# Fitting a nanobody to a Rhizobium DUF1120 protein

The target was a DUF1120 domain-containing protein from Rhizobium, possibly a single domain of it. Its site lay almost entirely on β-strands and mixed nonpolar side chains with charged ones.

Target sequence: MSKALLTASLLISLMATYQTLASEASFLNAMQGSYVGRGIVRLRTNLEPIKVKCRFRSSATASSLSLSGSCAGLVVISKKISADIRLAGTRYKGTYLGAGTGPAALSGKRLGNAIAFSVRWAKNVNGDRDATLTVEKVGAAGLTLKTTDRDPKTGKLVITSEIVMTRR

Starting nanobody: QVQLVESGGGLVQAEGSLRLSCLVSGDVVDLNTAGWYRQAPGKQREFVARIALSGFRIYADSVRGRFTISKDNSKKTLYLQMGSLQPEDTAVYYCRLIDVIDYWGQGTQVTVSS

A model of the two together, with the target as the first chain:
């Protein structure tokens, strides 16, 4: 094999990497802005959902997304929520703040119009430290945050929060 | 286990109306967050409308004011009322149920003639 074949392979790999990074930058930038929306929150996996209204703001770079806001229900005290997400190689990593349990670690991958995260809570939540977070771009102006957790008694996965938002 | 079957598609003249239905069957107690998507020939599937667990609804810019998403939990049915239809609305329309896993229907064709 000649040096020309080795250099052509390297250039093709570099071009594919660059195209992947540009695609992710476009995806992240499409989610920046100010958002309003509504959702549900379950205080525990076995309880009925509580309706909430939410306001969020997001900002993006070529490789990161910072999302912060708050949600409030009828009689529920306002909860502050934030997520700081960055692209690290081919994966997304970050930190999620909600529920008042301290920072949770995020690790995940891009799946179509969403990033699917494993969540590792700082403390036990619903019987363990594990959950999922999905951040989904919905059309041009929509954004959804969804968490799931396992009910410790039944072992079934339950949607513990879902916030559906639109850019203002 | 969970099946989504769309119906109500067909051929309609521009400025006409159609109502799409999506019947959800299987091991589902309530309709969760659900939505409609569409795919025109040679194009990627695009978002049309979503109705959240909370009842909050969002629409693509191209359909806002013309389409209305709704659901009836007792009938396990998601609806898309489409009004003021234009040839650009021609596509296969898919319903999606968003639960812990996503479920998709097979699609129903909508064709809008000029």
């Amino acid at each position: 094999m000649s040096k020309a074949l080795l250099t052509a392979s390297l250039l093709i790999s570099l071009m594919a990497t660059y195209q992947t990074l540009a695609s992710e930058a476009s995806f992240l930038n499409a989610m920046q802005g100010s958002y309003v929306g509504r959702g549900i929150v379950r205080l525990r996996t076995n309880l009925e959902p509580i309706k909430v209204k939410c306001r969020f703001r997001s900002s993006a770079t070529a490789s990161s997304l910072s999302l912060s806001g708050s949600c409030a229900g009828l009689v529920v005290i306002s909860k502050k929520i934030s997520a700081d997400i960055r692209l690290a190689g081919t994966r997304y990593k970050g930190t999620y703040l909600g529920a008042g349990t301290g920072p949770a670690a995020l690790s995940g991958k891009r799946l179509g119009n969403a990033i699917a995260f494993s969540v590792r809570w700082a403390k036990n939540v619903n019987g363990d430290r594990d959950a999922t977070l999905t951040v989904e771009k919905v059309g041009a102006a929509g954004l959804t945050l969804k968490t799931t957790d396992r009910d410790p008694k039944t072992g079934k996965l339950v949607i513990t929060s879902e916030i559906v938002m639109t850019r203002r | 286990q969970v099946q989504l079957v769309e119906s109500g598609g067909g051929l309609v003249q521009a400025e006409g109306s159609l109502r799409l239905s999506c019947l959800v069957s299987g091991d589902v107690v309530d309709l969760n967050t659900a939505g409609w998507y569409r795919q025109a020939p040679g194009k990627q599937r695009e978002f049309v409308a979503r109705i959240a667990l909370s009842g909050f609804r969002i629409y693509a810019d191209s359909v806002r004011g013309r389409f209305t998403i709704s659901k009836d939990n007792s009938k396990k049915t998601l609806y898309l009322q489409m009004g003021s239809l234009q040839p650009e609305d021609t596509a296969v329309y898919y319903c999606r149920l968003i639960d812990v896993i996503d479920y998709w229907g097979q699609g129903t064709q909508v064709t809008v003639s000029s």

Every structure here was predicted, and every binding outcome came from scoring those modelled interfaces rather than from measurement. Numbering runs sequentially along each chain, without an antibody scheme. Residues belong to the nanobody unless marked as the target's, and each mutant was built on the baseline, the best design up to that point.

## Mutant 1

Thr33Asn + Ile58Val + Val100Phe + Asp102Gln came out far behind the starting design in the prediction. Originally, Thr33 in CDR1 hydrogen-bonded to target Glu162, Ile58 in CDR2 rested on target Val138, Val164 and Thr166, and Val100 in CDR3 met target Leu157 and Val158. Asp102 only grazed target Lys146. The mutant could not be placed reliably, and no single swap could be blamed.

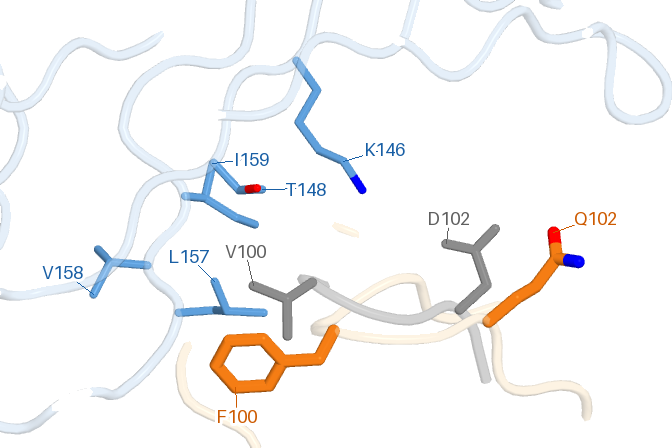
Val100Phe and Asp102Gln, laid onto the earlier pose near target Lys146, Leu157 and Val158, with old side chains gray, new ones orange and target residues blue. Only one of the repeated predictions is pictured each time, with dashes for its possible hydrogen bonds; the description keeps to bonds found in a majority of the models.

## Mutant 2

With Thr33Ile + Arg50Lys + Ser54Gly + Asp99Trp, computed binding went down sharply. In the baseline, Arg50 in CDR2 formed a salt bridge with target Glu136, and Asp99 in CDR3 made a backbone hydrogen bond to target Lys146. No dependable pose emerged to show their replacements' contacts. Isoleucine lacks the hydroxyl that Thr33 offered target Glu162, one possible cost among several.

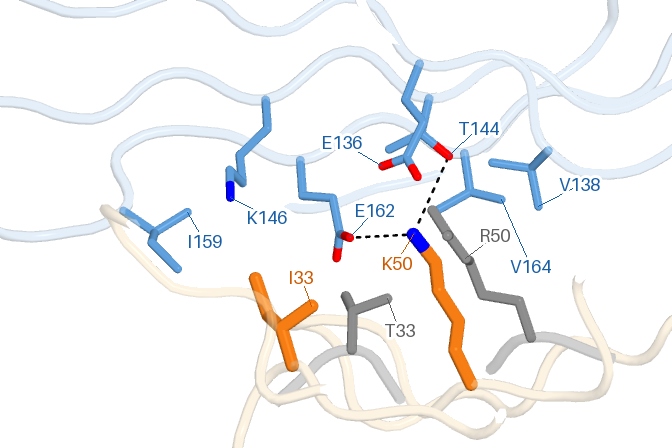
Arg50Lys and Thr33Ile near target Glu136, Thr144 and Glu162.

## Mutant 3

Val29Pro + Asn32Asp + Ala34Met + Ile98Phe was strongly disfavored by the calculation. The old contacts did not explain why its placement became uncertain: Asn32 and Ile98 only brushed the target, while Val29 and Ala34 had no lasting contact. Three swaps fell in CDR1, so a change in loop shape was conceivable.

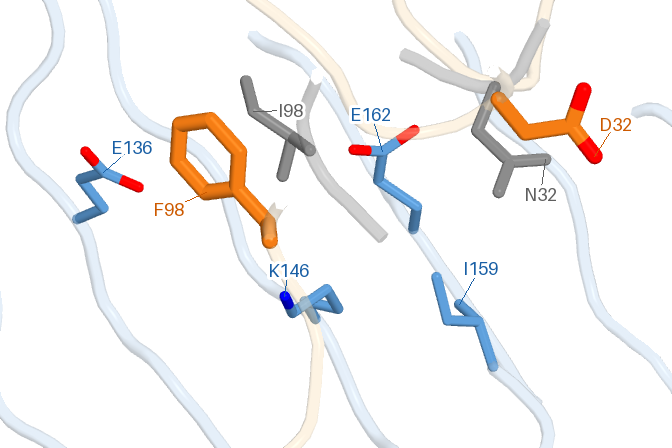
Ile98Phe and Asn32Asp near target Lys146, Ile159 and Glu162.

## Mutant 4

Ser54Leu underperformed badly in silico. The small CDR2 serine had sat against target Arg38 and Gly39, and this swap alone left the complex without a trustworthy pose. A bulky, purely nonpolar side chain probably suited that spot poorly.

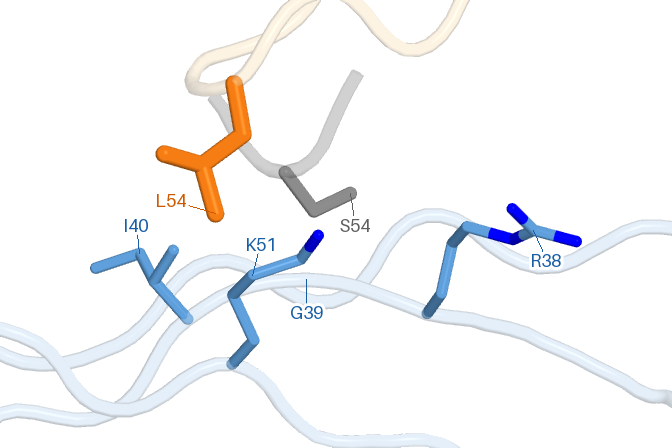
Ser54Leu beside target Arg38, Gly39 and Ile40.

## Mutant 5

The modelled interface deteriorated greatly with Leu53Ile + Phe56Asn. Phe56 in CDR2 had covered target Gly37, Arg38, Val164 and Met165, whereas asparagine merely skimmed target Arg38 and Val164. Ser54 also lost its contact with target Arg38. Ile53 kept leucine's contact with target Ile40 and added target Ile159 and Glu162, so losing the broad aromatic ring seemed the likelier cause.

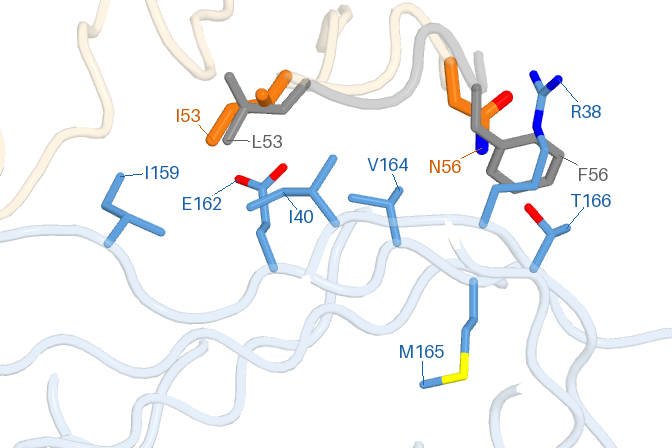
Phe56Asn and Leu53Ile near target Arg38, Ile40, Glu162 and Val164.

## Mutant 6

Leu53Lys + Ser54Tyr + Phe56Glu + Asp99Met fell far behind in the prediction, and its position on the target was unresolved. Charged side chains replaced two hydrophobic ones that had covered target Ile40 and Val164. Burying charge against such surfaces is costly and may have contributed.

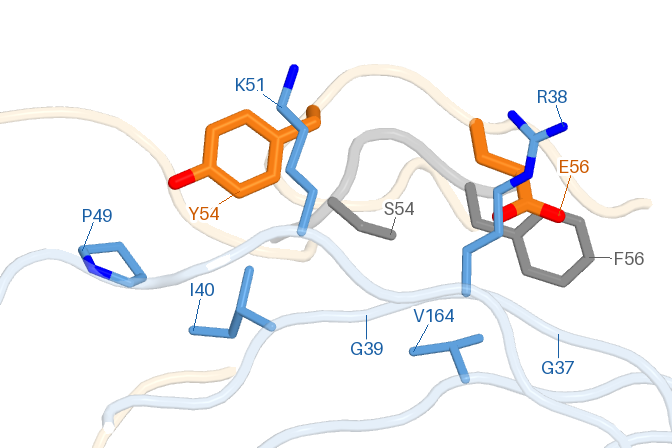
Phe56Glu and Ser54Tyr near target Gly37, Arg38, Gly39 and Val164.

## Mutant 7

Val29Lys + Ile58Leu came out ahead in the prediction and became the baseline. Position 29 had no steady contact before or after. Leu58 kept only target Val138 of isoleucine's three partners, but Leu53 gained a backbone hydrogen bond to target Glu162. Leucine's different branching may have let CDR2 settle better, although neither swap was tested alone.

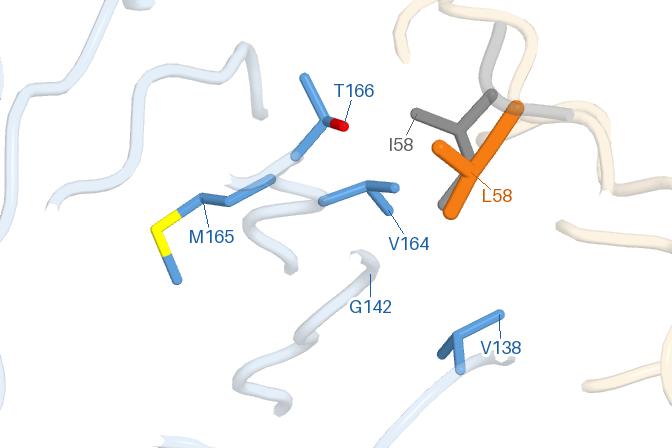
Ile58Leu beside target Val138, Val164 and Thr166.

## Mutant 8

For Asn32Arg + Arg50Leu + Phe56Met + Leu58Glu, computed binding dropped steeply. No reliable pose was found, leaving only chemical inference. Leucine could not replace Arg50's salt bridge to target Glu136, methionine removed the ring at 56, and glutamate put a charge where Leu58 had met target Val138.

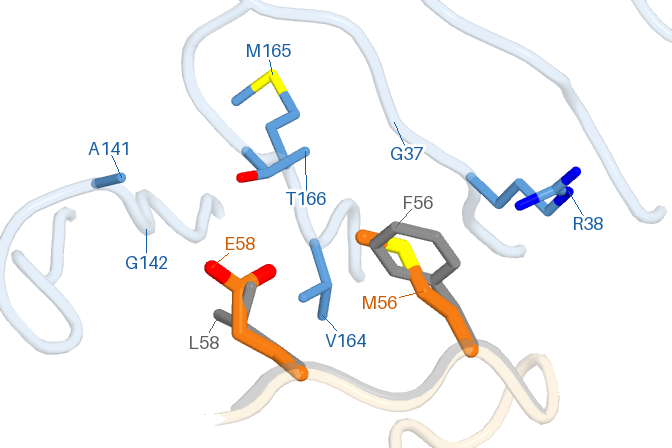
Phe56Met and Leu58Glu, laid onto the earlier pose near target Arg38, Val164 and Thr166.

## Mutant 9

Leu53Ile was favored by the calculation and carried forward. Both residues lay against target Ile40, Ile159 and Glu162 and made a backbone hydrogen bond to that glutamate. The change appeared nearby, where Leu58 now reached target Val164. Branching closer to the backbone perhaps adjusted how CDR2 sat. This result also strengthened the case against Phe56Asn in mutant 5.

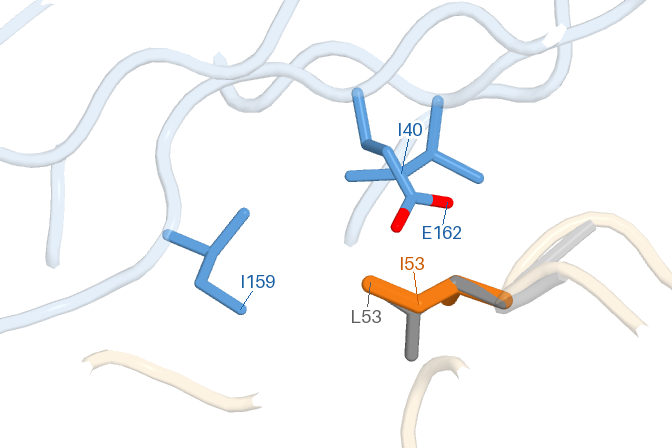
Leu53Ile among target Ile40, Ile159 and Glu162.

## Mutant 10

Asn32Asp + Arg50Asn + Ser54Tyr + Leu58Phe underperformed by a wide margin in silico. Tyr54 found room, reaching target Lys51 and hydrogen-bonding to the backbone of target Gly39, while Phe58 traded target Thr166 for Gly142. However, Asn50 lost the salt bridge to target Glu136, and Ile53 shifted from target Ile40 and Ile159 toward target Gly39 and Val164. The new contacts apparently could not repay those losses.

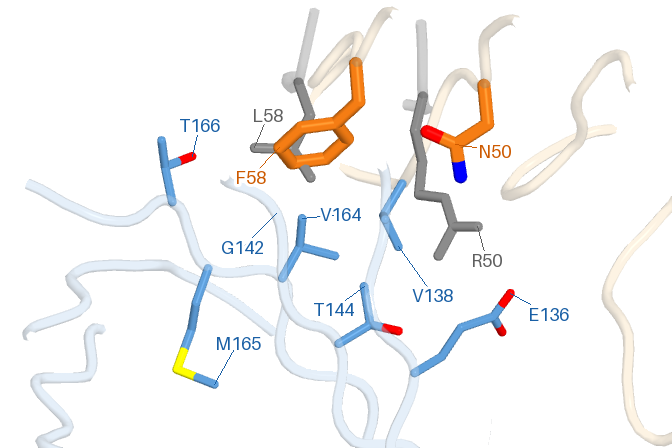
Leu58Phe and Arg50Asn near target Glu136, Val138, Gly142 and Val164.

## Mutant 11

Asp99Asn left computed binding about level, so the baseline stood. Both residues made the backbone hydrogen bond to target Lys146, suggesting that the negative charge added little.

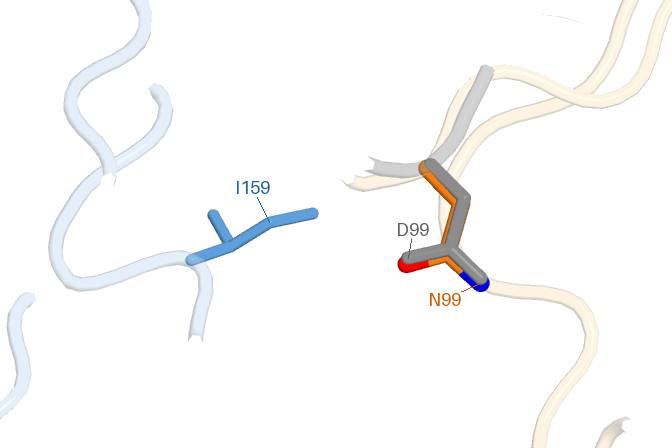
Asp99Asn near target Ile159.

## Mutant 12

The calculation disfavored Ile53Val + Phe56Trp. Valine, one carbon smaller, kept target Ile40 but lost target Ile159 and Glu162, including the backbone hydrogen bond. Tryptophan, despite its size, failed to retain target Met165. Either change in fit could have been responsible.

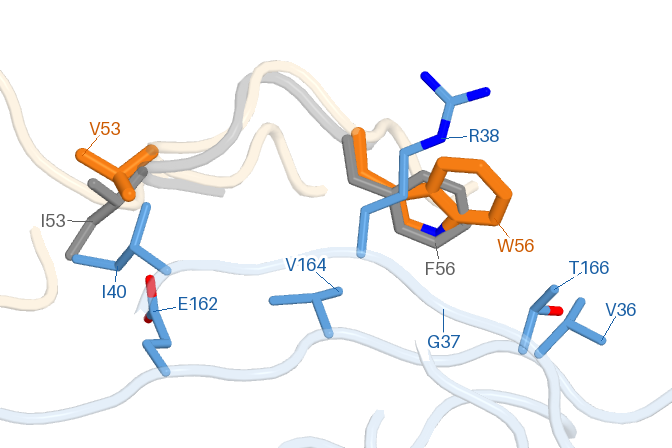
Phe56Trp and Ile53Val near target Gly37, Arg38, Ile40 and Val164.

## Mutant 13

With Thr33Ser + Ala52Gly + Asp99Asn + Ile101Gly, the modelled interface improved, and all four swaps entered the baseline. Ser33 preserved the hydrogen bond to target Glu162, Gly52 gave up most of alanine's contact with target Val164, and position 101 still had no steady partner. Arg50 left target Val138 and now formed salt bridges with both target Glu136 and Glu162. Trimming positions 33 and 52 may have made room for the arginine, though no mutant isolated that effect.

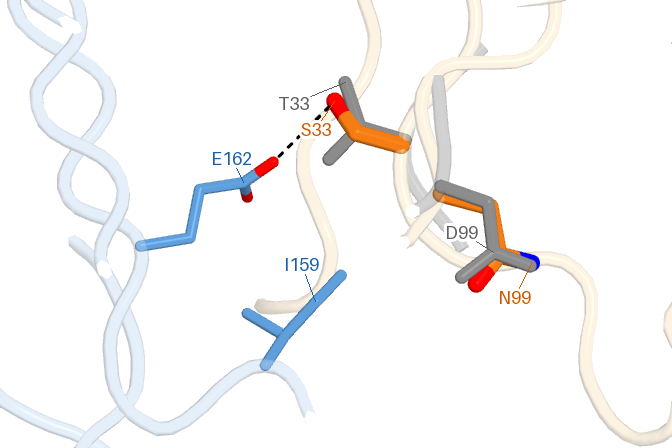
Asp99Asn and Thr33Ser near target Ile159 and Glu162.

## Mutant 14

Ser33Thr + Gly52Ala + Ile53Leu + Leu58Ile, which restored four starting residues, came out behind in the prediction. Thr33 and Ala52 regained their packing, but Arg50 lost its bridge to target Glu162, Asn32 lost its hold on target Ile159, and position 58 lost target Thr166. This fitted the idea that the smaller residues helped their neighbors, although the reversals at 53 and 58 could also have accounted for the decline.

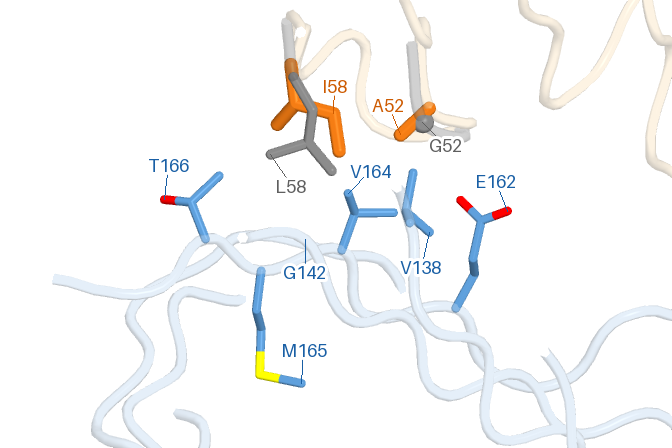
Leu58Ile and Gly52Ala near target Val138, Glu162, Val164 and Thr166.

## Mutant 15

Asn99Asp + Val100Phe performed about the same in silico and was not kept. Position 99 retained its backbone bond, and Phe100 added target Thr148 and Ile159 to valine's contacts. Meanwhile, Arg50 lost target Glu162 and Phe56 lost target Met165. Gains and losses may have cancelled, or the second salt bridge may have mattered only modestly.

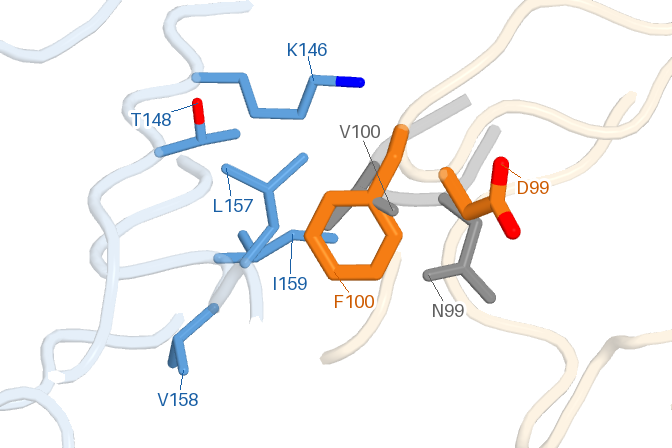
Val100Phe and Asn99Asp near target Lys146, Thr148, Leu157 and Ile159.

## Mutant 16

Ile98Met roughly tied in the prediction, leaving the baseline unchanged. Isoleucine in CDR3 had leaned on target Lys146, whereas methionine made only glancing contact with target Lys146 and Ile159. Arg50 picked up packing against target Thr144. Close contact at 98 therefore seemed dispensable.

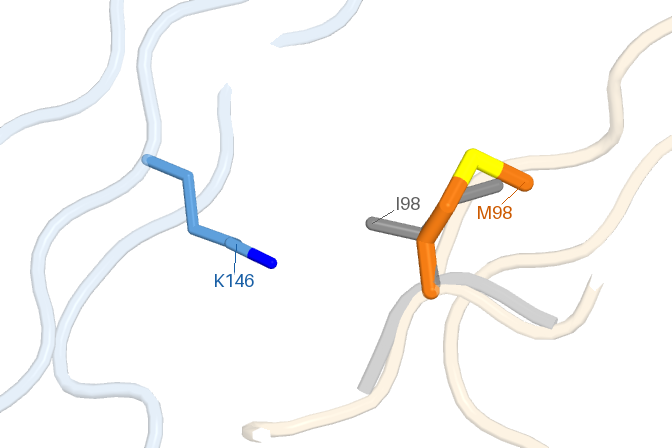
Ile98Met beside target Lys146.

## Mutant 17

Arg50Lys + Leu58Met + Asn99Pro + Val100Glu sent computed binding far down. Lysine kept the positive charge and hydrogen-bonded to target Thr144, yet formed neither salt bridge. Proline, which has no backbone NH, lost the bond to target Lys146. Glu100 lost target Val158, and Met58 exchanged target Thr166 for Gly142. The missing polar links were plausible causes, but the four effects could not be separated.

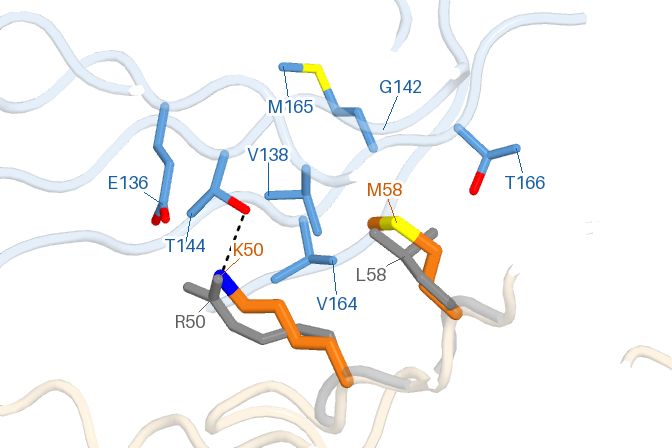
Leu58Met and Arg50Lys near target Glu136, Val138, Thr144 and Val164.

## What this target wants from a binder

The best design was mutant 13, which came out far ahead of the start in the prediction and had a confidently modelled interface. It carried Val29Lys + Thr33Ser + Ala52Gly + Leu53Ile + Ile58Leu + Asp99Asn + Ile101Gly.

Final nanobody: QVQLVESGGGLVQAEGSLRLSCLVSGDVKDLNSAGWYRQAPGKQREFVARIGISGFRLYADSVRGRFTISKDNSKKTLYLQMGSLQPEDTAVYYCRLINVGDYWGQGTQVTVSS

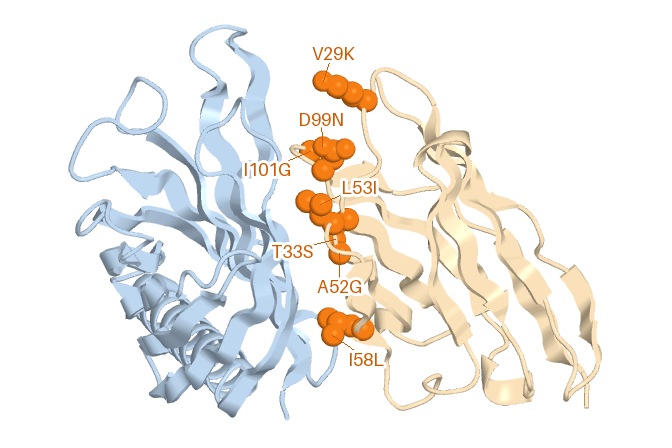
The final complex, with the target pale blue, the nanobody pale orange and side chains that differ from the start as orange spheres.

The predictions favored closely fitted hydrophobic side chains in CDR2: isoleucine at 53 against target Ile40 and Ile159, phenylalanine at 56 across target Gly37, Arg38, Val164 and Met165, and leucine at 58 on target Val138, Val164 and Thr166. Framework Phe47 added contact with target Val138 and Gly139, while Val100 covered target Leu157 and Val158.

They also favored partners for the target's two glutamates. Arg50 bridged both, Arg96 (never varied) paired with target Glu136, and Ser33 and the Ile53 backbone hydrogen-bonded to target Glu162. Small residues at 52 and 54 accompanied this arrangement. At 99, either aspartate or asparagine supported the backbone bond to target Lys146.

The calculations argued most directly against leucine at 54. On the weaker evidence of combined swaps, they also disfavored replacing Arg50 or Phe56, putting charges at 53, 58 or 100, and placing proline at 99. Extra bulk and new local contacts did not by themselves raise predicted binding.